An arginine on a loop, right beside a run of hydrophobic strand residues, was the most distinctive feature of this site on a putative snRNP Sm-like protein from Archaea. The binder was a nanobody, mutated by a script. All structures and binding effects here were computed, and none has been tested experimentally.

Target sequence: MMNANVNFTQERPFDLLNKSIGKQVLVRLKNNLSIRGKITSFDAHMNIVMDGAEELDSSGELKAKLGIILLRGGNIIFVSPT

Starting nanobody, numbered sequentially along the chain: DVQLVESGGGLVQPGGSLRLSCAASGFTSSIVAMGWFRQAPGKEREFIGAIDVSSGSTYYAVSEKGRFTISRDNSKNTLYLQMNSLRPEDTAVYYCAAWVPLRGSEAILTIGYWGQGTLVTVSS

A model of the two together, with the target as the first chain:
């Protein structure tokens, strides 16, 4: 009964990233690195600026504090809230 | 020894335009992007946008609404920020920054160099 119209999400990918600005996230990269930090900005190509960024090792422990970084969008697998 | 020096700041009236420059001396091939930040009094430093040194592709914070344009003169290693339709809330110290790869990573760029900043005041 109208399910096709009701199931269409109107939330664009950038709307989801906008809701995450100022929040701590975990980013998984194609090279299996994980970065934790606050999203402060992003662009139309999914390049992400993070502040307070921390590189994590394979066990999830802090490997390095990176400060302000730019993550190139072509290397991101996912971004999730923490 | 890489040094970034901003210039072009000053007092400007609302609605006006201003072009900031960032001269890079000692520029190295390790620098892969350059960009602009600003910091208004009492606020955190805010990313404006960046330019990829090799491709010339520009990246702007989604909060930018097209009033600011980043460009670069490759022959002079000079980065520019063209600011139009300026408003009092654009008053800030504007900083140039340069990104380098983290341990040669193509995915992660860290800021290797900061400029000292140039003050822009937008006031009638």
């Amino acid at each position: 009964m109208m399910n096709a119209n009701v199931n269409f999400t109107q939330e664009r990918p950038f709307d989801l990233l906008n809701k995450s600005i100022g929040k701590q996230v975990l980013v998984r990269l194609k090279n299996n690195l994980s970065i934790r930090g606050k999203i402060t900005s992003f662009d139309a190509h999914m390049n992400i600026v993070m502040d307070g960024a921390e590189e994590l090792d394979s066990s999830g422990e802090l490997k390095a504090k990176l400060g302000i970084i730019l993550l190139r969008g072509g290397n991101i697998i996912f971004v999730s809230p923490t | 020894d890489v040094q970034l020096v901003e210039s072009g700041g000053g007092l400007v009236q609302p609605g006006g335009s201003l072009r900031l420059s960032c001269a890079a001396s000692g520029f190295t091939s390790s620098i892969v992007a350059m960009g602009w930040f600003r910091q208004a009094p009492g606020k955190e430093r805010e990313f404006i946008g960046a330019i990829d040194v090799s491709s010339g592709s520009t990246y702007y914070a989604v909060s930018e609404k097209g009033r600011f344009t980043i460009s670069r003169d490759n022959s002079k290693n000079t980065l520019y920020l063209q600011m139009n339709s300026l408003r009092p809330e654009d008053t800030a110290v504007y900083y140039c920054a340069a990104w380098v790869p983290l341990r040669g990573s193509e995915a992660i760029l860290t800021i290797g160099y900061w400029g000292q900043g140039t003050l822009v005041t937008v006031s009638s």

In the starting model, the nanobody's CDR3 loop made backbone hydrogen bonds from A107 to target R72 and from L109 to target L70. Between them, I108 nestled among target L29, I35, I69 and L71, while CDR2 and the framework added contacts nearby. Each candidate was built on the best design so far, called the parent sequence.

## Candidate 1: Y59F+L109I

Against the parent sequence, Y59F+L109I was predicted to bind worse. Y59 in CDR2 had rested on target D43, and L109 on target L70. The variant could not be placed reliably, so contacts offered no explanation.

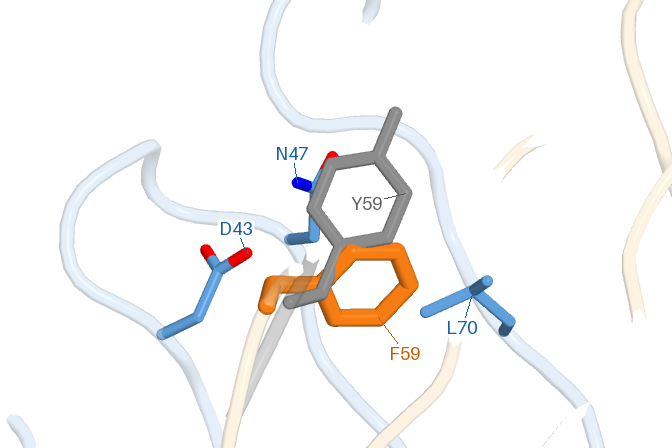
Y59F overlaid on the parent's pose near target D43, N47 and L70, with the old side chain gray, the new one orange and target residues blue. These views use one predicted model apiece and draw its polar contacts as dashes; only those that persist from model to model count as bonds in the text.

## Candidate 2: Y59A+I108W

Next to the parent sequence, the Y59A+I108W variant was expected to bind far worse, and its position was uncertain. Tryptophan may have been too bulky for the hydrophobic cluster around I108, though alanine also removed the ring that had met target D43.

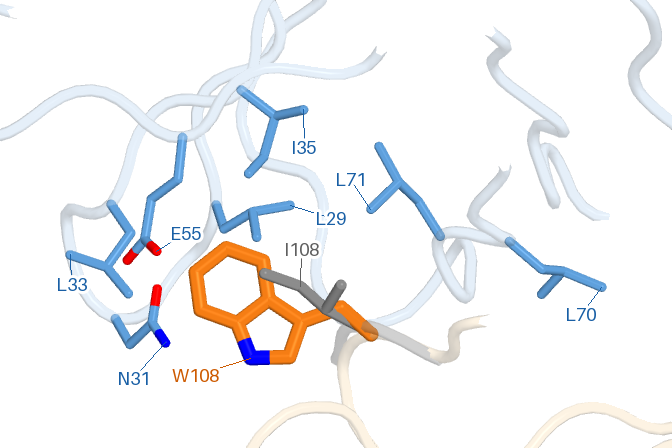
I108W with target L29, I35 and L71.

## Candidate 3: E106L+I111F

The predicted effect of E106L+I111F on binding was strongly negative. In CDR3, E106 had grazed target R72 and N75, and I111 had leaned on target I68. No dependable pose emerged; lost charge and added bulk were both plausible causes.

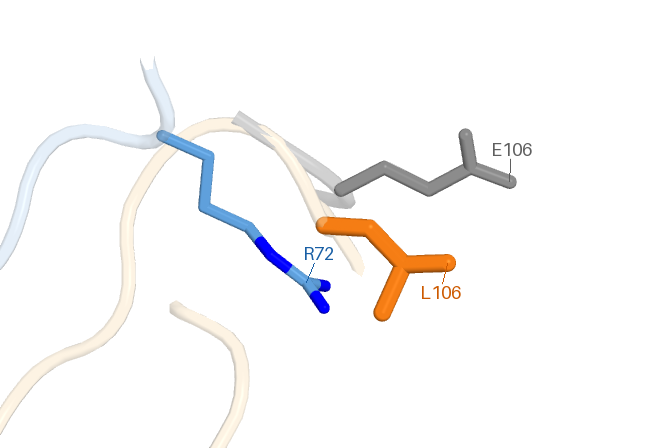
E106L with target R72.

## Candidate 4: D52S+L109W

D52S+L109W bettered the parent sequence in predicted binding. Serine gave up CDR2's salt bridge to target R72, but W109 lay against both target L70 and R72 and kept its backbone bond. A broad aromatic ring suits arginine's flat, charged end, which may have repaid the loss. Elsewhere, Y60 gained a backbone hydrogen bond to target S41, and W99 left target L70. Both mutations were carried forward.

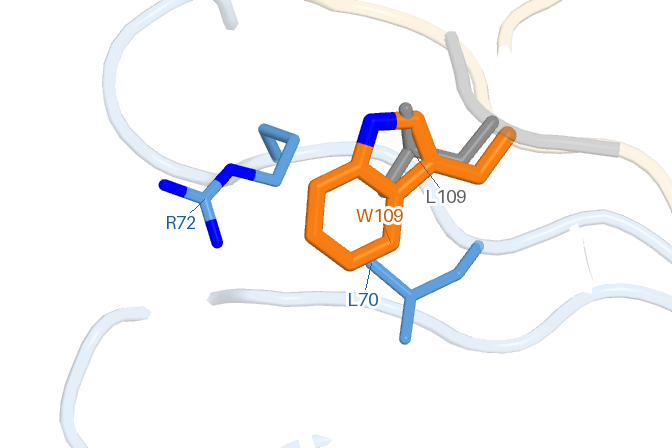
L109W with target L70 and R72.

## Candidate 5: E106L+W109I

Beside the new parent sequence, the E106L+W109I variant was predicted to bind far worse. It lacked a trustworthy pose, but removing both an acid and an aromatic ring presumably left target R72 poorly partnered.

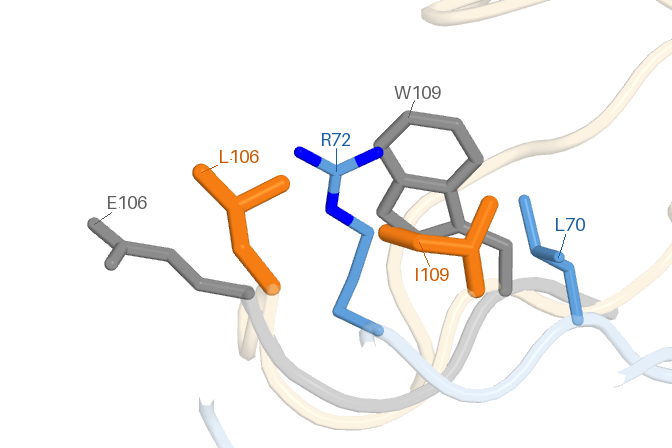
W109I and E106L with target L70 and R72.

## Candidate 6: R103G+I108N

The computed effect of R103G+I108N on binding was strongly negative. Glycine removed the CDR3 side chain that had formed a salt bridge with target E55, and asparagine put a polar group where I108 had met hydrophobic neighbors. Either could have hurt, and the model found no convincing placement.

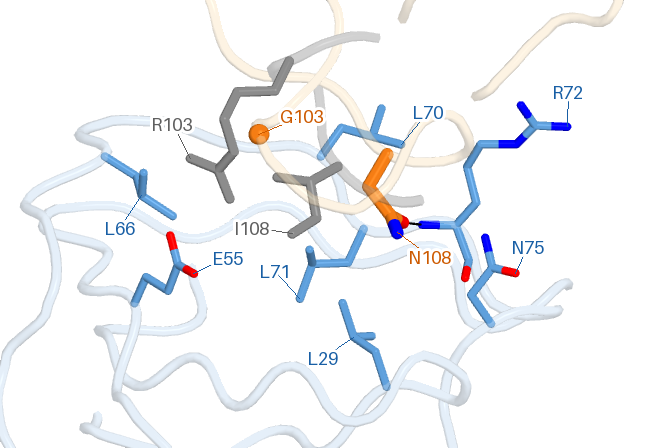
I108N and R103G with target L29, E55 and L71.

## Candidate 7: Y59F+E106D

Against the parent sequence, Y59F+E106D was predicted to bind better. Y59 had touched target D43, N47 and L70; without the hydroxyl, F59 traded target N47 for the hydrophobic F42 and V49. The shorter D106 formed a salt bridge with target R72, which glutamate had only brushed, and W99 regained target L70. Both mutations were kept, though their contributions could not be separated.

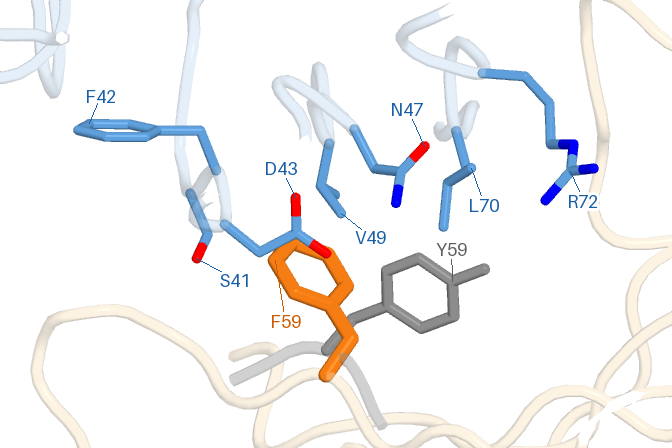
Y59F with target F42, D43, N47, V49 and L70.

## Candidate 8: F59H+L102F+W109S

Next to the parent sequence, the F59H+L102F+W109S variant was expected to bind worse. H59 added hydrogen bonds to target S41 and D43, and F102 in CDR3 reached target E55 as well as L66. However, S109 kept only its backbone bond, and framework W114 lost target I68. The lost packing may have outweighed the gains.

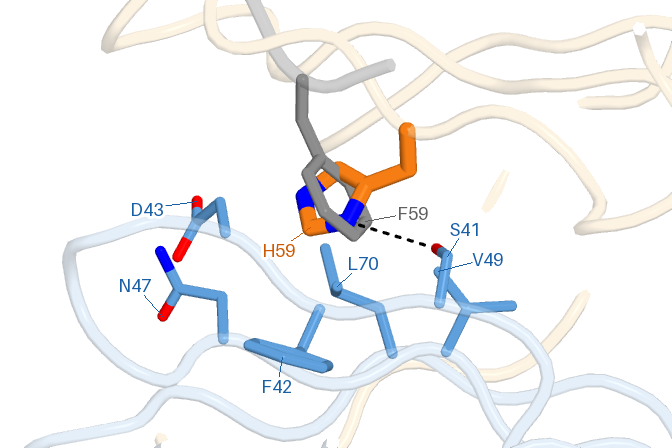
F59H with target S41, F42 and D43.

## Candidate 9: F59Y+D106S+I111N

The modeled effect of F59Y+D106S+I111N on binding was strongly negative. Tyrosine lost target F42 and V49, and serine lost the salt bridge to target R72. N111 gained a backbone bond to target I68, but its polar side chain was probably a poor match for that isoleucine.

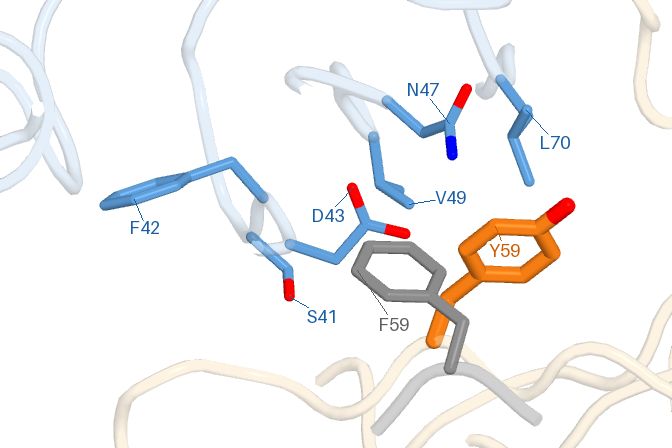
F59Y with target F42, D43, N47 and V49.

## Candidate 10: F59Y+W109L

F59Y+W109L fell far below the parent sequence in predicted binding. Tyrosine again gave up target F42 and V49. Leucine still touched target L70 and R72, so any cost there may have come from its smaller, nonaromatic surface.

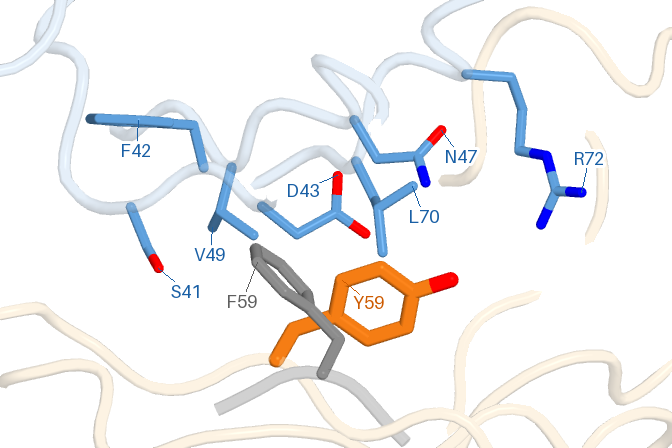
F59Y with target F42, V49, L70 and R72.

## Candidate 11: W99F+W109V

Compared with the parent sequence, the W99F+W109V variant was predicted to bind worse. Both smaller CDR3 side chains held on to target L70, but F99 lost target I69 and V109 lost target R72. That fitted a preference for a large ring at 109, without isolating it.

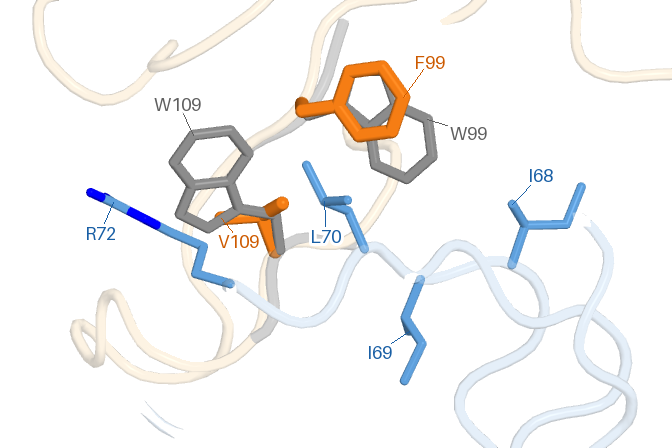
W109V and W99F with target I69, L70 and R72.

## Candidate 12: F59Y+A107G+I108T

The computed effect of F59Y+A107G+I108T on binding was negative. Y59 touched only target N47, G107 kept its backbone bond but lost target N75, and T108 retained just L71 of the target's hydrophobic cluster. Thinner packing at all three positions was a likely cause.

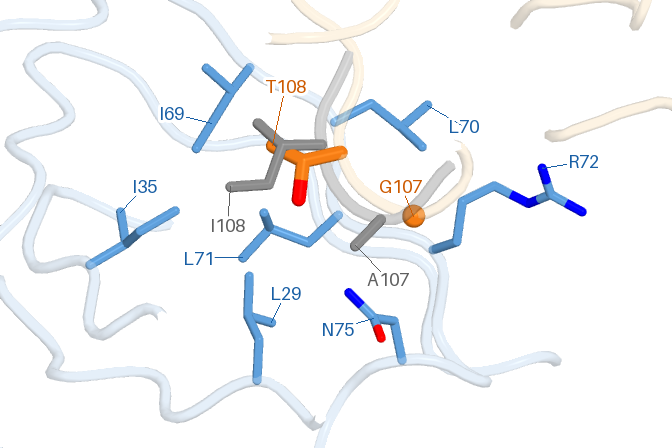
I108T and A107G with target L29, I35, L71 and N75.

## Candidate 13: A107S+I108L

Against the parent sequence, A107S+I108L was predicted to bind far worse. The contacts did not explain it: serine kept alanine's partners, and leucine kept isoleucine's while adding target L66. Polarity at 107 or altered branching at 108 may have mattered.

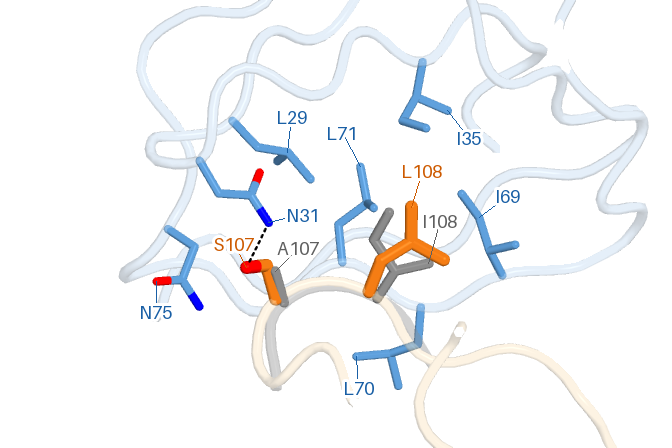
I108L and A107S with target L29, I35, I69 and N75.

## Candidate 14: L102W+D106S+I108L

Next to the parent sequence, the L102W+D106S+I108L variant was expected to bind worse. W102 added target A64 to its contact with L66, but S106 dropped the salt bridge to target R72, and this time L108 lost target L29 and I35. The extra surface at 102 apparently could not compensate.

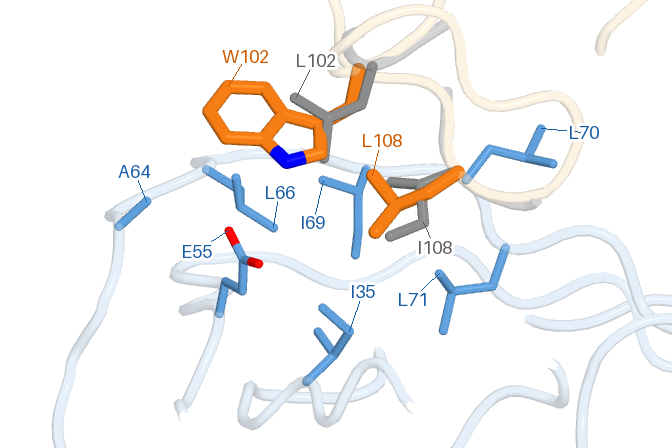
I108L and L102W with target I35, A64, L66 and L71.

## Candidate 15: W99Y+I111L

The predicted effect of W99Y+I111L on binding was negative. Y99 kept target L70 but lost target I69, which the nanobody's T110 picked up, and L111 stayed on target I68. These modest shifts gave no clear reason for the decline.

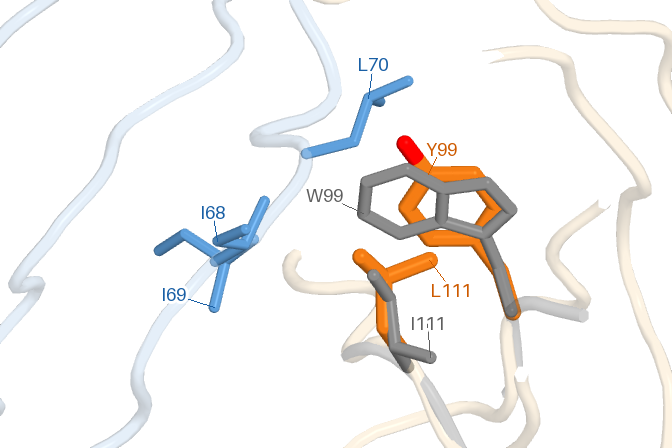
W99Y and I111L with target I68, I69 and L70.

## Candidate 16: W99M+S105T+A107V

Against the parent sequence, W99M+S105T+A107V was predicted to bind better. V107 preserved the backbone bond to target R72 and the contact with N75 while reaching target L29. M99 gave up tryptophan's packing, and position 105 in CDR3 made no stable contact before or after. Valine's added hydrophobic reach was a plausible but unisolated cause. All three mutations were carried forward.

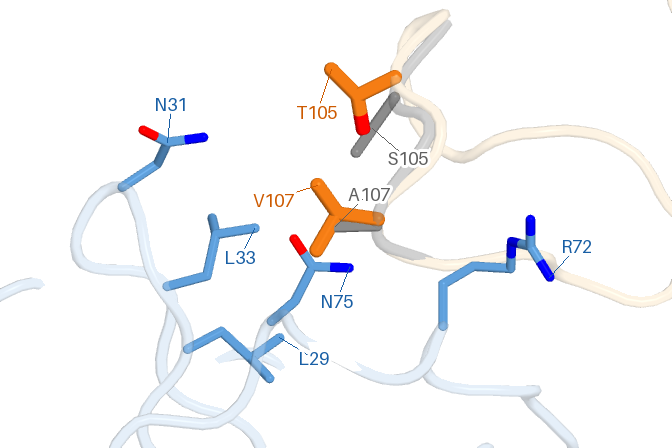
A107V and S105T with target L29, R72 and N75.

## Candidate 17: L102I+V107D

Beside that parent sequence, the L102I+V107D variant was expected to bind worse. I102 stayed on target L66. D107 gained a hydrogen bond to target N75 but lost target L29, and placing a charge beside the hydrophobic cluster may have cost more than the bond returned.

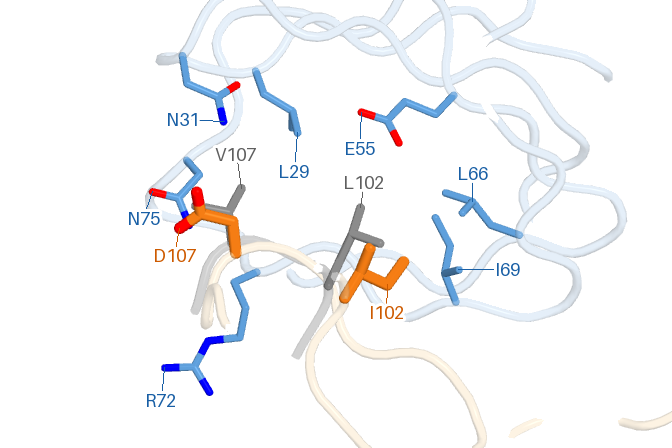
V107D and L102I with target L29, L66 and N75.

## What the target favored

Candidate 16 was the best design overall, carrying D52S+Y59F+W99M+S105T+E106D+A107V+L109W. It was predicted to bind far better than the starting nanobody, with moderate confidence in the modeled interface.

Final sequence: DVQLVESGGGLVQPGGSLRLSCAASGFTSSIVAMGWFRQAPGKEREFIGAISVSSGSTFYAVSEKGRFTISRDNSKNTLYLQMNSLRPEDTAVYYCAAMVPLRGTDVIWTIGYWGQGTLVTVSS

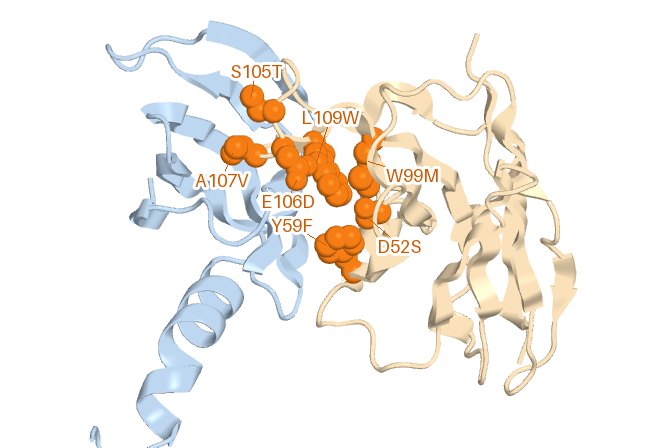
The final complex, with the target pale blue, the nanobody pale orange and side chains changed from the start as orange spheres.

The predictions favored a CDR3 whose backbone bonded to target L70 and R72. Along it, they preferred aspartate at 106 to pair with target R72, valine at 107 to reach target L29, isoleucine at 108 in the hydrophobic cluster, and tryptophan at 109 across target L70 and R72. Phenylalanine was favored at 59 alongside W109, although it was not among the final model's main contacts.

Around this core, I111 and framework F37 and W114 met target I68, L102 met target L66, F47 lay on target S41 and V49, and V62 bonded to the backbone of target F42. E44 and R103 formed salt bridges with target K38 and E55.

Because mutations always came in groups, these preferences remained inferences. Predicted binding fell in every candidate that replaced I108 or I111, shrank W109, removed the acid at 106 or made 107 polar. New hydrogen bonds generally did not make up for lost hydrophobic packing.